# Redesigning a minibinder against acetate kinase

The target is acetate kinase, or possibly just one of its domains.

Target sequence: MKILVINAGSSSLKYQLYDMTNESVLAKGLVERIGMDSSIVTHKPTGLPDVVEVSEILEHTTAIRKVLGLLTHAEHGVIASIDEIQAVGHRVVHGGEYFKESALVDSNVKSKIRQLFDLAPLHNPASMMGIKATEANMPGVPQVVVFDTAFHQTMPEKAYLYPIPRVIYNKYKVRRYGAHGTSHEYVSKVAAEFLGKSTKDLKIITCHIGNGASVTAIHEGCSIDTSMGLTPLEGLMMGTRSGDLDPAIVPYVMNKEDLTVNEVNSMLNKHSGLLAISGVSSDMREITEGMQNGDATQP

Starting binder: DDDDDDDLSDEELRDAVLRLIFRLDIDDDEDEDSELDDLMAEMLIPQARQMVERSDDDDEAVVLAIANSRTGRIRIEILREPR

Backbone model:
């Protein structure tokens, strides 16, 4: 049994193909600049030379077709036929309040993901494009979606409500969603299995360290609190992210330095954290110029 | 149905995809600064131990599991023994 897993971005698509007899990677790769004249495909078949190709790939359906062609290629391929791919997995960033676990894709699941486009306008439409692209190229193959927020949907109200007017939650669904839910859920199962216990019998604190860091409290296999909030900015001090700080700092610095919302968001996410404390980039002029140049070049 | 070698149940398939997506996310992390990872781990362990020390619930085991997403390594520590 072989499973293809996909993480689709707005202009990118990352994939890995697994042999489930031993869970080994047969191939992996990345398609970049989808929708542009000079899309880049990097294909890394296990035990074979890497392949880098430049071509025009205008949409995700074409990207998946290209990937399947590489996977079955006479020279660069690792499988004889796409029929060997018996399931597809998708990472979807945001499950909102609809999804408490992974799901098999059907019309209801797709309808709910579409309703979340307003909540996650940068990420969830791209995930839907990936799902539709694999459906078009592999009709009838089962698909599973995994949500980065779903594991945390077991949190009680006291853990996920912010102490701001309730109408903000009611209208805009501003609450703690958490992040790294795939990691926290998987790692909690590994820890229980290592101890020869059920997650039902344990209190587990899971930590995820990587591009950012988060901590989750897990009781009886359920997330009951987590450090990341509405976005991955909240919580622990991270490599470039500030983590928790006095919320009055935001309007204060915006006024003193005449910053836009995007500029202060960039300051907190990309110019703060451990890097800032180390003193590598403490000059406010350098930080401000970097934020303004980014805004000018990416409208 | 559990004995059908040709068929994964829906739950088995979802669990398998969960494991595989975890591994895919590792490959998404292009920040290779391992000193930062080690520093973050050093900060997290004492905080987790303080959380356990503030808990008065002695009846359940407390386990700390630390995942490094760049390497895929999972470190497991028992903070309070299972019953």
């Amino acid at each position: 049994m072989k499973i293809l897993v996909i993480n689709a971005g707005s202009s990118s698509l990352k994939y890995q193909l697994y042999d489930m007899t031993n869970e080994s990677v047969l191939a992996k790769g990345l398609v970049e600049r989808i929708g542009m004249d000079s899309s880049i495909v990097t294909h890394k078949p296990t035990g074979l030379p890497d392949v880098v190709e430049v071509s025009e790939i205008l949409e995700h359906t074409t990207a998946i077709r290209k990937v399947l062609g590489l996977l079955t290629h006479a020279e660069h391929g690792v499988i004889a036929s796409i029929d060997e791919i018996q399931a597809v997995g998708h990472r979807v960033v945001h499950g909102g309040e609809y999804f408490k676990e992974s799901a098999l894709v059907d019309s209801n699941v797709k309808s709910k993901i579409r309703q979340l486009f307003d909540l996650a306008p940068l990420h969830n439409p791209a995930s839907m494009m990936g799902i539709k692209a694999t459906e078009a190229n592999m009709p009838g193959v089962p698909q599973v979606v995994v949500f980065d927020t779903a594991f945390h949907q077991t949190m009680p109200e006291k853990a996920y409500l912010y102490p701001i007017p309730r109408v903000i939650y009611n209208k805009y669904k501003v609450r703690r969603y958490g992040a790294h839910g795939t990691s926290h859920e998987y790692v909690s199962k590994v820890a229980a299995e290592f101890l020869g216990k059920s997650t039902k019998d344990l209190k587990i604190i899971t930590c995820h360290i990587g591009n950012g860091a988060s901590v989750t409290a897990i009781h009886e296999g359920c997330s009951i609190d987590t450090s990341m909030g509405l976005t991955p900015l909240e919580g622990l001090m991270m490599g470039t992210r500030s983590g928790d700080l006095d919320p009055a700092i935001v309007p204060y610095v915006m006024n003193k330095e005449d910053l836009t919302v995007n500029e202060v968001n960039s300051m907190l996410n990309k110019h703060s954290g451990l890097l800032a404390i180390s003193g590598v980039s403490s000059d406010m002029r350098e930080i401000t110029e970097g934020m303004q140049n980014g805004d000018a070049t990416q409208p | 149905d559990d004995d059908d070698d040709d068929d994964l149940s829906d739950e088995e398939l979802r669990d398998a995809v969960l494991r595989l997506i975890f591994r895919l996310d590792i490959d998404d992390d292009e920040d290779e600064d391992s000193e930062l990872d080690d520093l973050m781990a050093e900060m997290l362990i004492p905080q987790a131990r303080q959380m356990v020390e503030r808990s008065d619930d002695d009846d359940e085991a407390v386990v700390l599991a630390i995942a490094n997403s760049r390497t895929g390594r999972i470190r497991i520590e028992i903070l309070r023994e299972p019953r």

All structures and effects described here are predictions from a structural model, and none has been verified by experiment.

## 1. R19K, I21T and V63I

If you make R19K, I21T and V63I in this binder, predicted binding stays about level. In the first helix, K19 preserves arginine's salt bridge to target E23. The smaller T21 still meets target R91 and V146 but lets go of V5, H90 and T182. On the first strand, I63 adds contact with target I204 and keeps the backbone hydrogen bonds that pair this strand with the target's. Gains and losses may cancel, and the starting design remains the current lead.

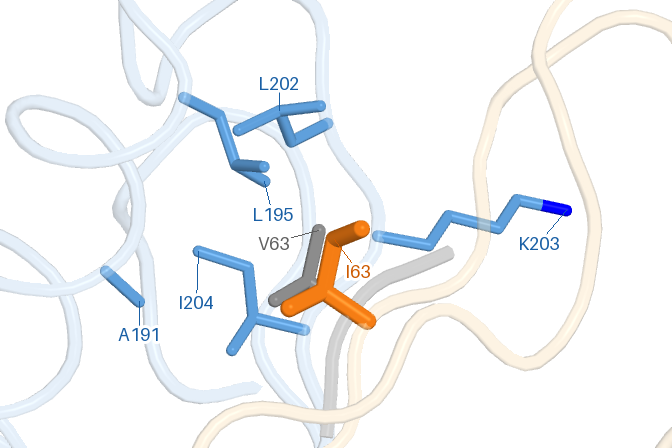
V63I near target L195, K203 and I204, with the old side chain in gray, the new one in orange and target residues in blue. Dashes in these pictures mark polar contacts in a single prediction; the text follows the consensus of the predictions, so the two can differ.

## 2. D25S, A48F and S69A

On this prediction, D25S, A48F and S69A would make binding stronger. A48, in the second helix, touches only target I205, whereas phenylalanine also reaches C207 and V215. Covering this nonpolar patch is a plausible source of the gain, although no swap is tested alone.

At the end of the first helix, S25 gives up a salt bridge to target R91. In the loop after the first strand, A69 loses serine's side-chain hydrogen bond to target I209, keeps the backbone one and gains contact with H208. This variant becomes the current lead.

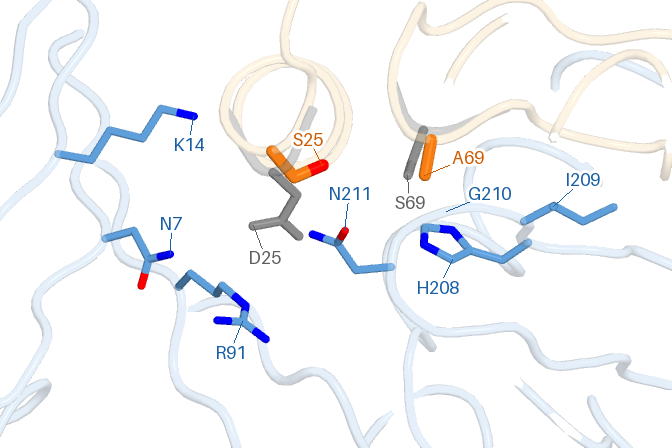
S69A and D25S, with target K14, R91, H208 and I209.

## 3. A61Q

For binding to the target, A61Q is predicted to be inconsequential. A61, just before the first strand, only grazes target K203, while glutamine forms a hydrogen bond to target K197. Such a bond may yield little because both partners could otherwise bond to water. The swap is not kept.

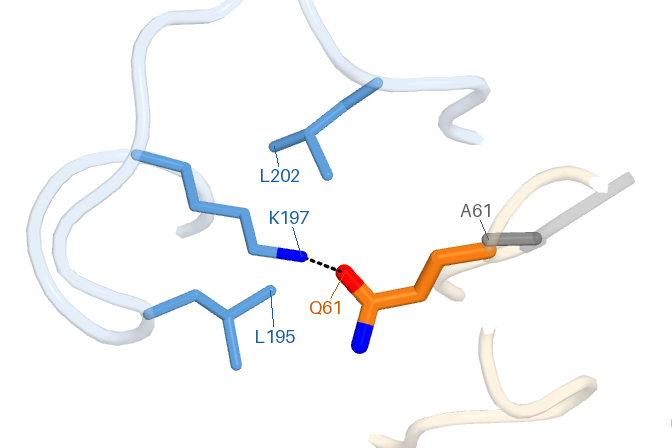
A61Q beside target L195, K197 and L202.

## 4. R23I

If you make R23I, expected binding goes down. R23, in the first helix, lies against target Y18 and donates a hydrogen bond to the backbone of target E23. Isoleucine cannot make that bond and only brushes target Q16 and Y18. Binder L20, I21 and L24 also lose contacts, suggesting that the long, polar arginine helps seat this stretch of helix. The current lead keeps R23.

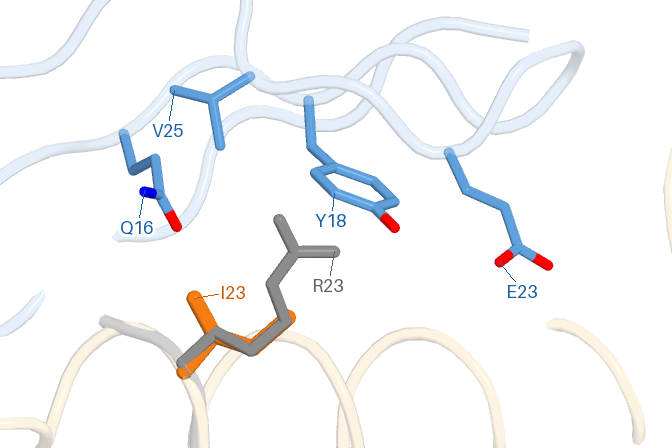
R23I with target Q16, Y18, E23 and V25.

## 5. L24I, L44K and V62N

On this prediction, L24I, L44K and V62N would make binding far weaker. L24, in the first helix, nestles among target V5, I6, N7, K14, Y15 and Q16 and forms a backbone hydrogen bond to K14. Isoleucine, which branches closer to the backbone, retains only V5, K14 and Q16 and loses the bond.

K44 brings a charge into the second helix and bonds to the backbone of target M237, while binder F48 loses target I205. On the first strand, N62 bonds to the backbone of target K203. These polar gains apparently cannot offset the poorer packing, though the blame cannot be divided. All three swaps are discarded.

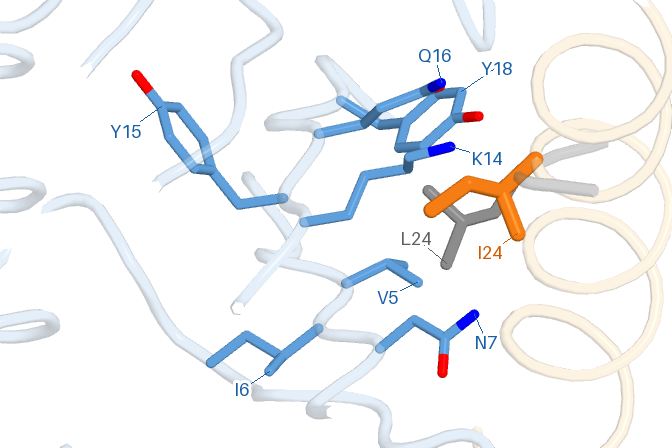
L24I among target V5, I6, N7, K14, Y15 and Q16.

## 6. V17I

For modelled binding, V17I makes little difference. This first-helix position faces nonpolar target strands. Isoleucine keeps target G89 and V144 and trades V146 for I3, which looks like an even exchange. The current lead retains valine.

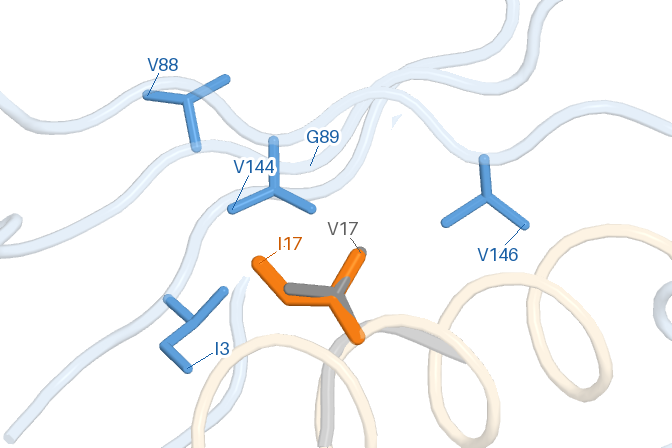
V17I facing target I3, G89, V144 and V146.

## 7. L24M, I26V and A67L

If you make L24M, I26V and A67L, computed binding stays put. Methionine reproduces all of L24's contacts, including the hydrogen bond to target K14, probably because it too is unbranched near the backbone. In the next loop, V26 loses only a faint touch on K14. On the first strand, L67 gains target V187 and H208, but binder F22 loses V187, so the larger side chain may simply displace a neighbor. None of these swaps is carried forward.

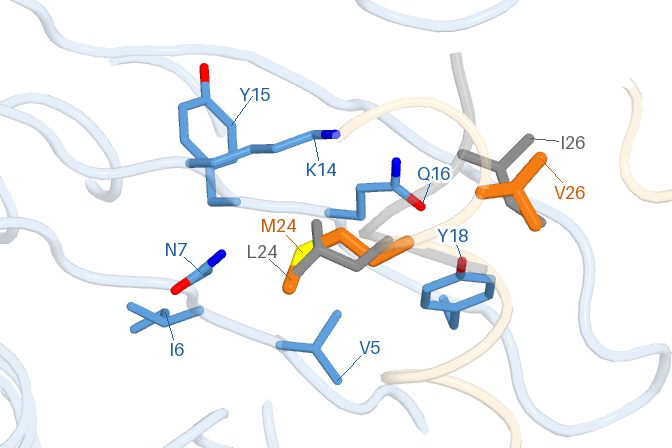
L24M and I26V near target V5, N7, K14 and Q16.

## 8. D15W, N68G and I76L

On this prediction, D15W, N68G and I76L would weaken binding. In the first helix, W15 replaces a salt bridge to target K189 with packing against Y186 and K189. G68, like asparagine, makes only glancing contact with target I209, and L76, on the second strand, still meets target A191 and F194.

The contacts do not single out a cause. The lost charge pair could matter, as could the strands' stability, since glycine is flexible and leucine favors strands less than isoleucine does. The current lead stands.

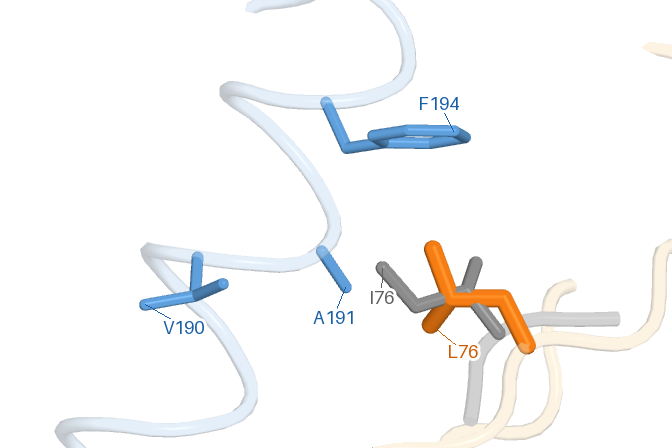
I76L against target V190, A191 and F194.

## 9. L18V, V63L and I76Q

For binding to the target, L18V, V63L and I76Q together are predicted to be harmful. L18, in the first helix, rests on target helix residues T182, E185 and Y186. The shorter valine loses them all and touches V146 instead. L63 keeps its strand pairing and adds target A191 and I204. Q76 still meets target A191 and F194 but presents a polar amide to a nonpolar surface. Either the shortened reach at 18 or the polarity at 76 could explain the decline, and the variant is set aside.

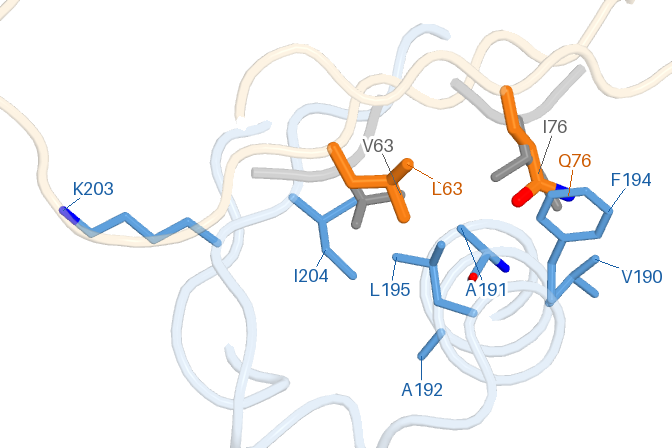
V63L and I76Q beside target A191, F194, L195 and I204.

## 10. I21W, L24V and A65V

If you make I21W, L24V and A65V, predicted binding falls. The bulky W21 keeps target R91 and V146 and gains N7, but loses V5, H90 and T182. V24 touches only target V5 and Y18, with no bond to K14, echoing isoleucine's poor fit there. Binder L13 also loses target A87 and V144, which hints that the first helix sits differently. On the first strand, V65 adds target V187, A191 and T206, though any benefit is hidden within the combination. The current lead is unchanged.

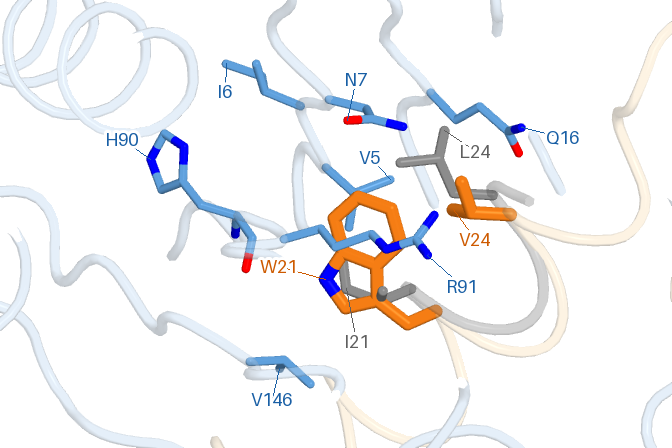
I21W and L24V with target V5, N7, R91 and V146.

## 11. R23I, I74F and I76T

On this prediction, R23I, I74F and I76T would make binding much weaker. I23 again lacks the bond to target E23, and binder L24 loses its bond to target K14. On the second strand, F74 keeps target V187 and V190, while the smaller, more polar T76 scarcely reaches A191 and F194. The drop exceeds that of R23I alone, so the strand swaps probably add a penalty. None is kept.

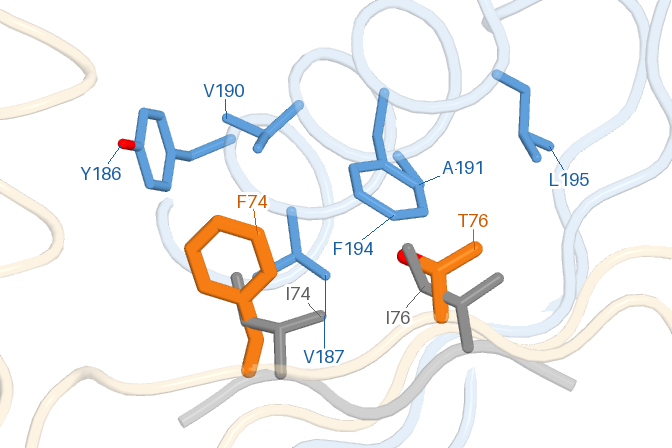
I74F and I76T along target V187, V190, A191 and F194.

## 12. L18F, A67V and P82A

For binding to the target, L18F, A67V and P82A together are predicted to be beneficial. F18 keeps target T182, E185 and Y186 and offers them a broader, aromatic surface. V67, a residue well suited to strands, gains target V187 and H208 without costing binder F22 its V187 contact, as happened in the leucine variant. Near the C-terminus, A82 gives up proline's contact with target K197.

Elsewhere, binder D57 gains a salt bridge to target K203, and D15 loses its bridge to K189. Snugger packing may explain the gain, but credit belongs to the set, which becomes the current lead.

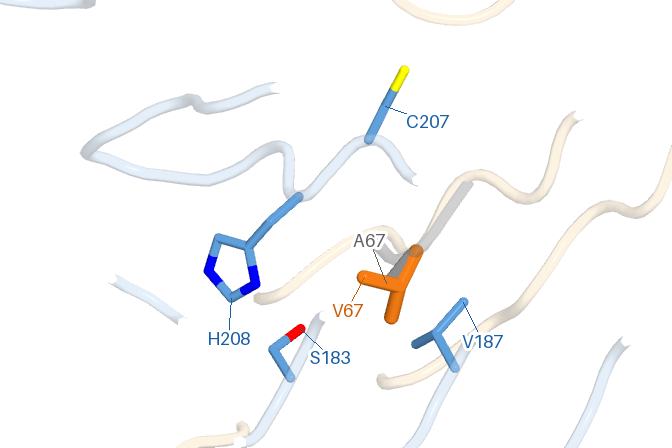
A67V beside target S183, V187, C207 and H208.

## 13. D37I

If you make D37I, expected binding goes up. Both the old and new side chains, in the second helix, lie against target I209. Isoleucine likely suits that nonpolar partner better than a carboxylate, which is costly to shield from water. The gain comes even though binder M40 loses its own I209 contact. This variant is now the current lead.

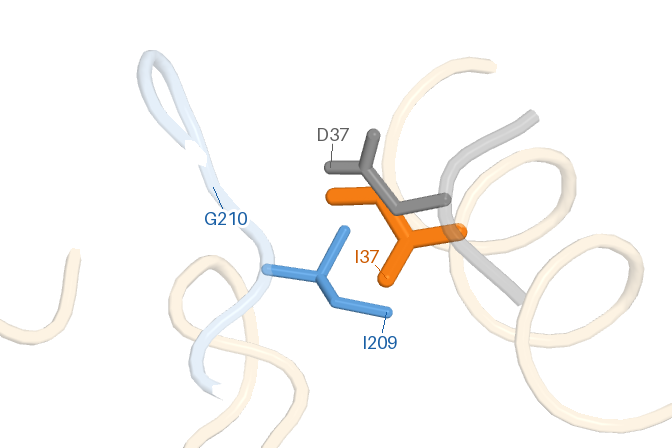
D37I next to target I209 and G210.

## 14. I37L, N68M and R80F

On this prediction, I37L, N68M and R80F would make binding far weaker. L37 has no lasting target contact, while M68, at the end of the first strand, packs against target I209, which asparagine only skims. On the second strand, F80 removes a positive charge near target K203 but makes no steady contact itself. Losing the fit between position 37 and target I209 may contribute, though the swaps cannot be separated. The current lead stays.

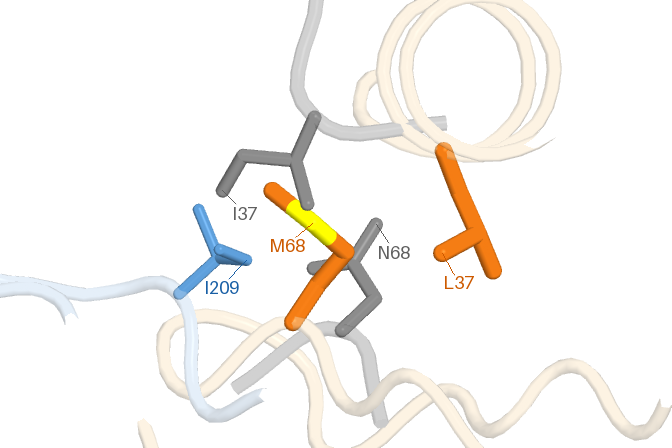
I37L and N68M around target I209, with the old binder superimposed on the new pose.

## 15. N68L

For binding to the target, N68L is predicted to be harmful. Leucine gains contact with target I209, but binder I37 and I66 both lose it, and F22 loses target V187. The new contact seems to come at the expense of better ones. Since the glycine variant also fared worse, asparagine may support the local backbone shape as well as leaving room. The swap is dropped.

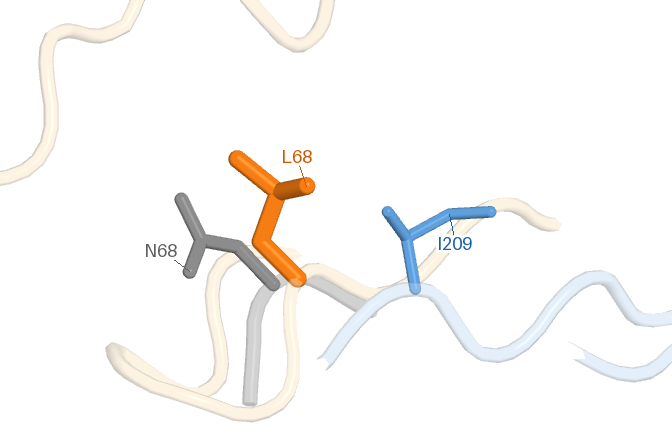
N68L beside target I209.

## The final design

The best design overall is variant 13, which carries L18F, D25S, D37I, A48F, A67V, S69A and P82A. It is predicted to bind far better than the starting design, and its modelled interface is a confident one.

Final binder: DDDDDDDLSDEELRDAVFRLIFRLSIDDDEDEDSELIDLMAEMLIPQFRQMVERSDDDDEAVVLAIVNARTGRIRIEILREAR

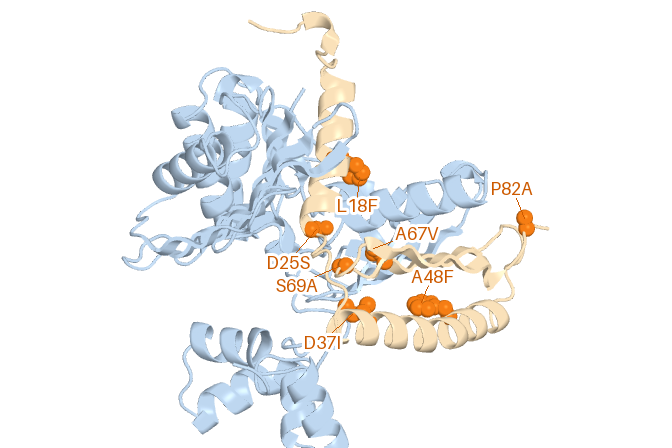
The whole final complex, with the target in pale blue, the binder in pale orange and side chains that differ from the start as orange spheres.

## What this target wants from a binder

The predictions favor a first helix with a nonpolar face, formed by binder L13, V17, F18, L20, I21, F22 and L24. Position 17 accepts valine or isoleucine. Position 18 seems to need enough reach to meet target Y186, and 24 suits leucine or methionine. Arginines secure the edges: R14 pairs with target E101, and R23 bonds to the backbone of target E23.

They also favor backbone pairing of binder residues 61–69 with target K203–I209, with valine at 67 and asparagine at 68. From the second helix, I37 covers target I209, and F48 covers I205, C207 and V215. On the second strand, nonpolar I74, I76 and I78 lie along the target helix from V187 to L195.

The predictions argue against isoleucine at 23 and leucine at 68. Less certainly, because these swaps came in combinations, they disfavor isoleucine or valine at 24, valine at 18, and replacing isoleucine at 37 or 76. Throughout, a new contact appears most useful when it leaves the neighboring ones in place.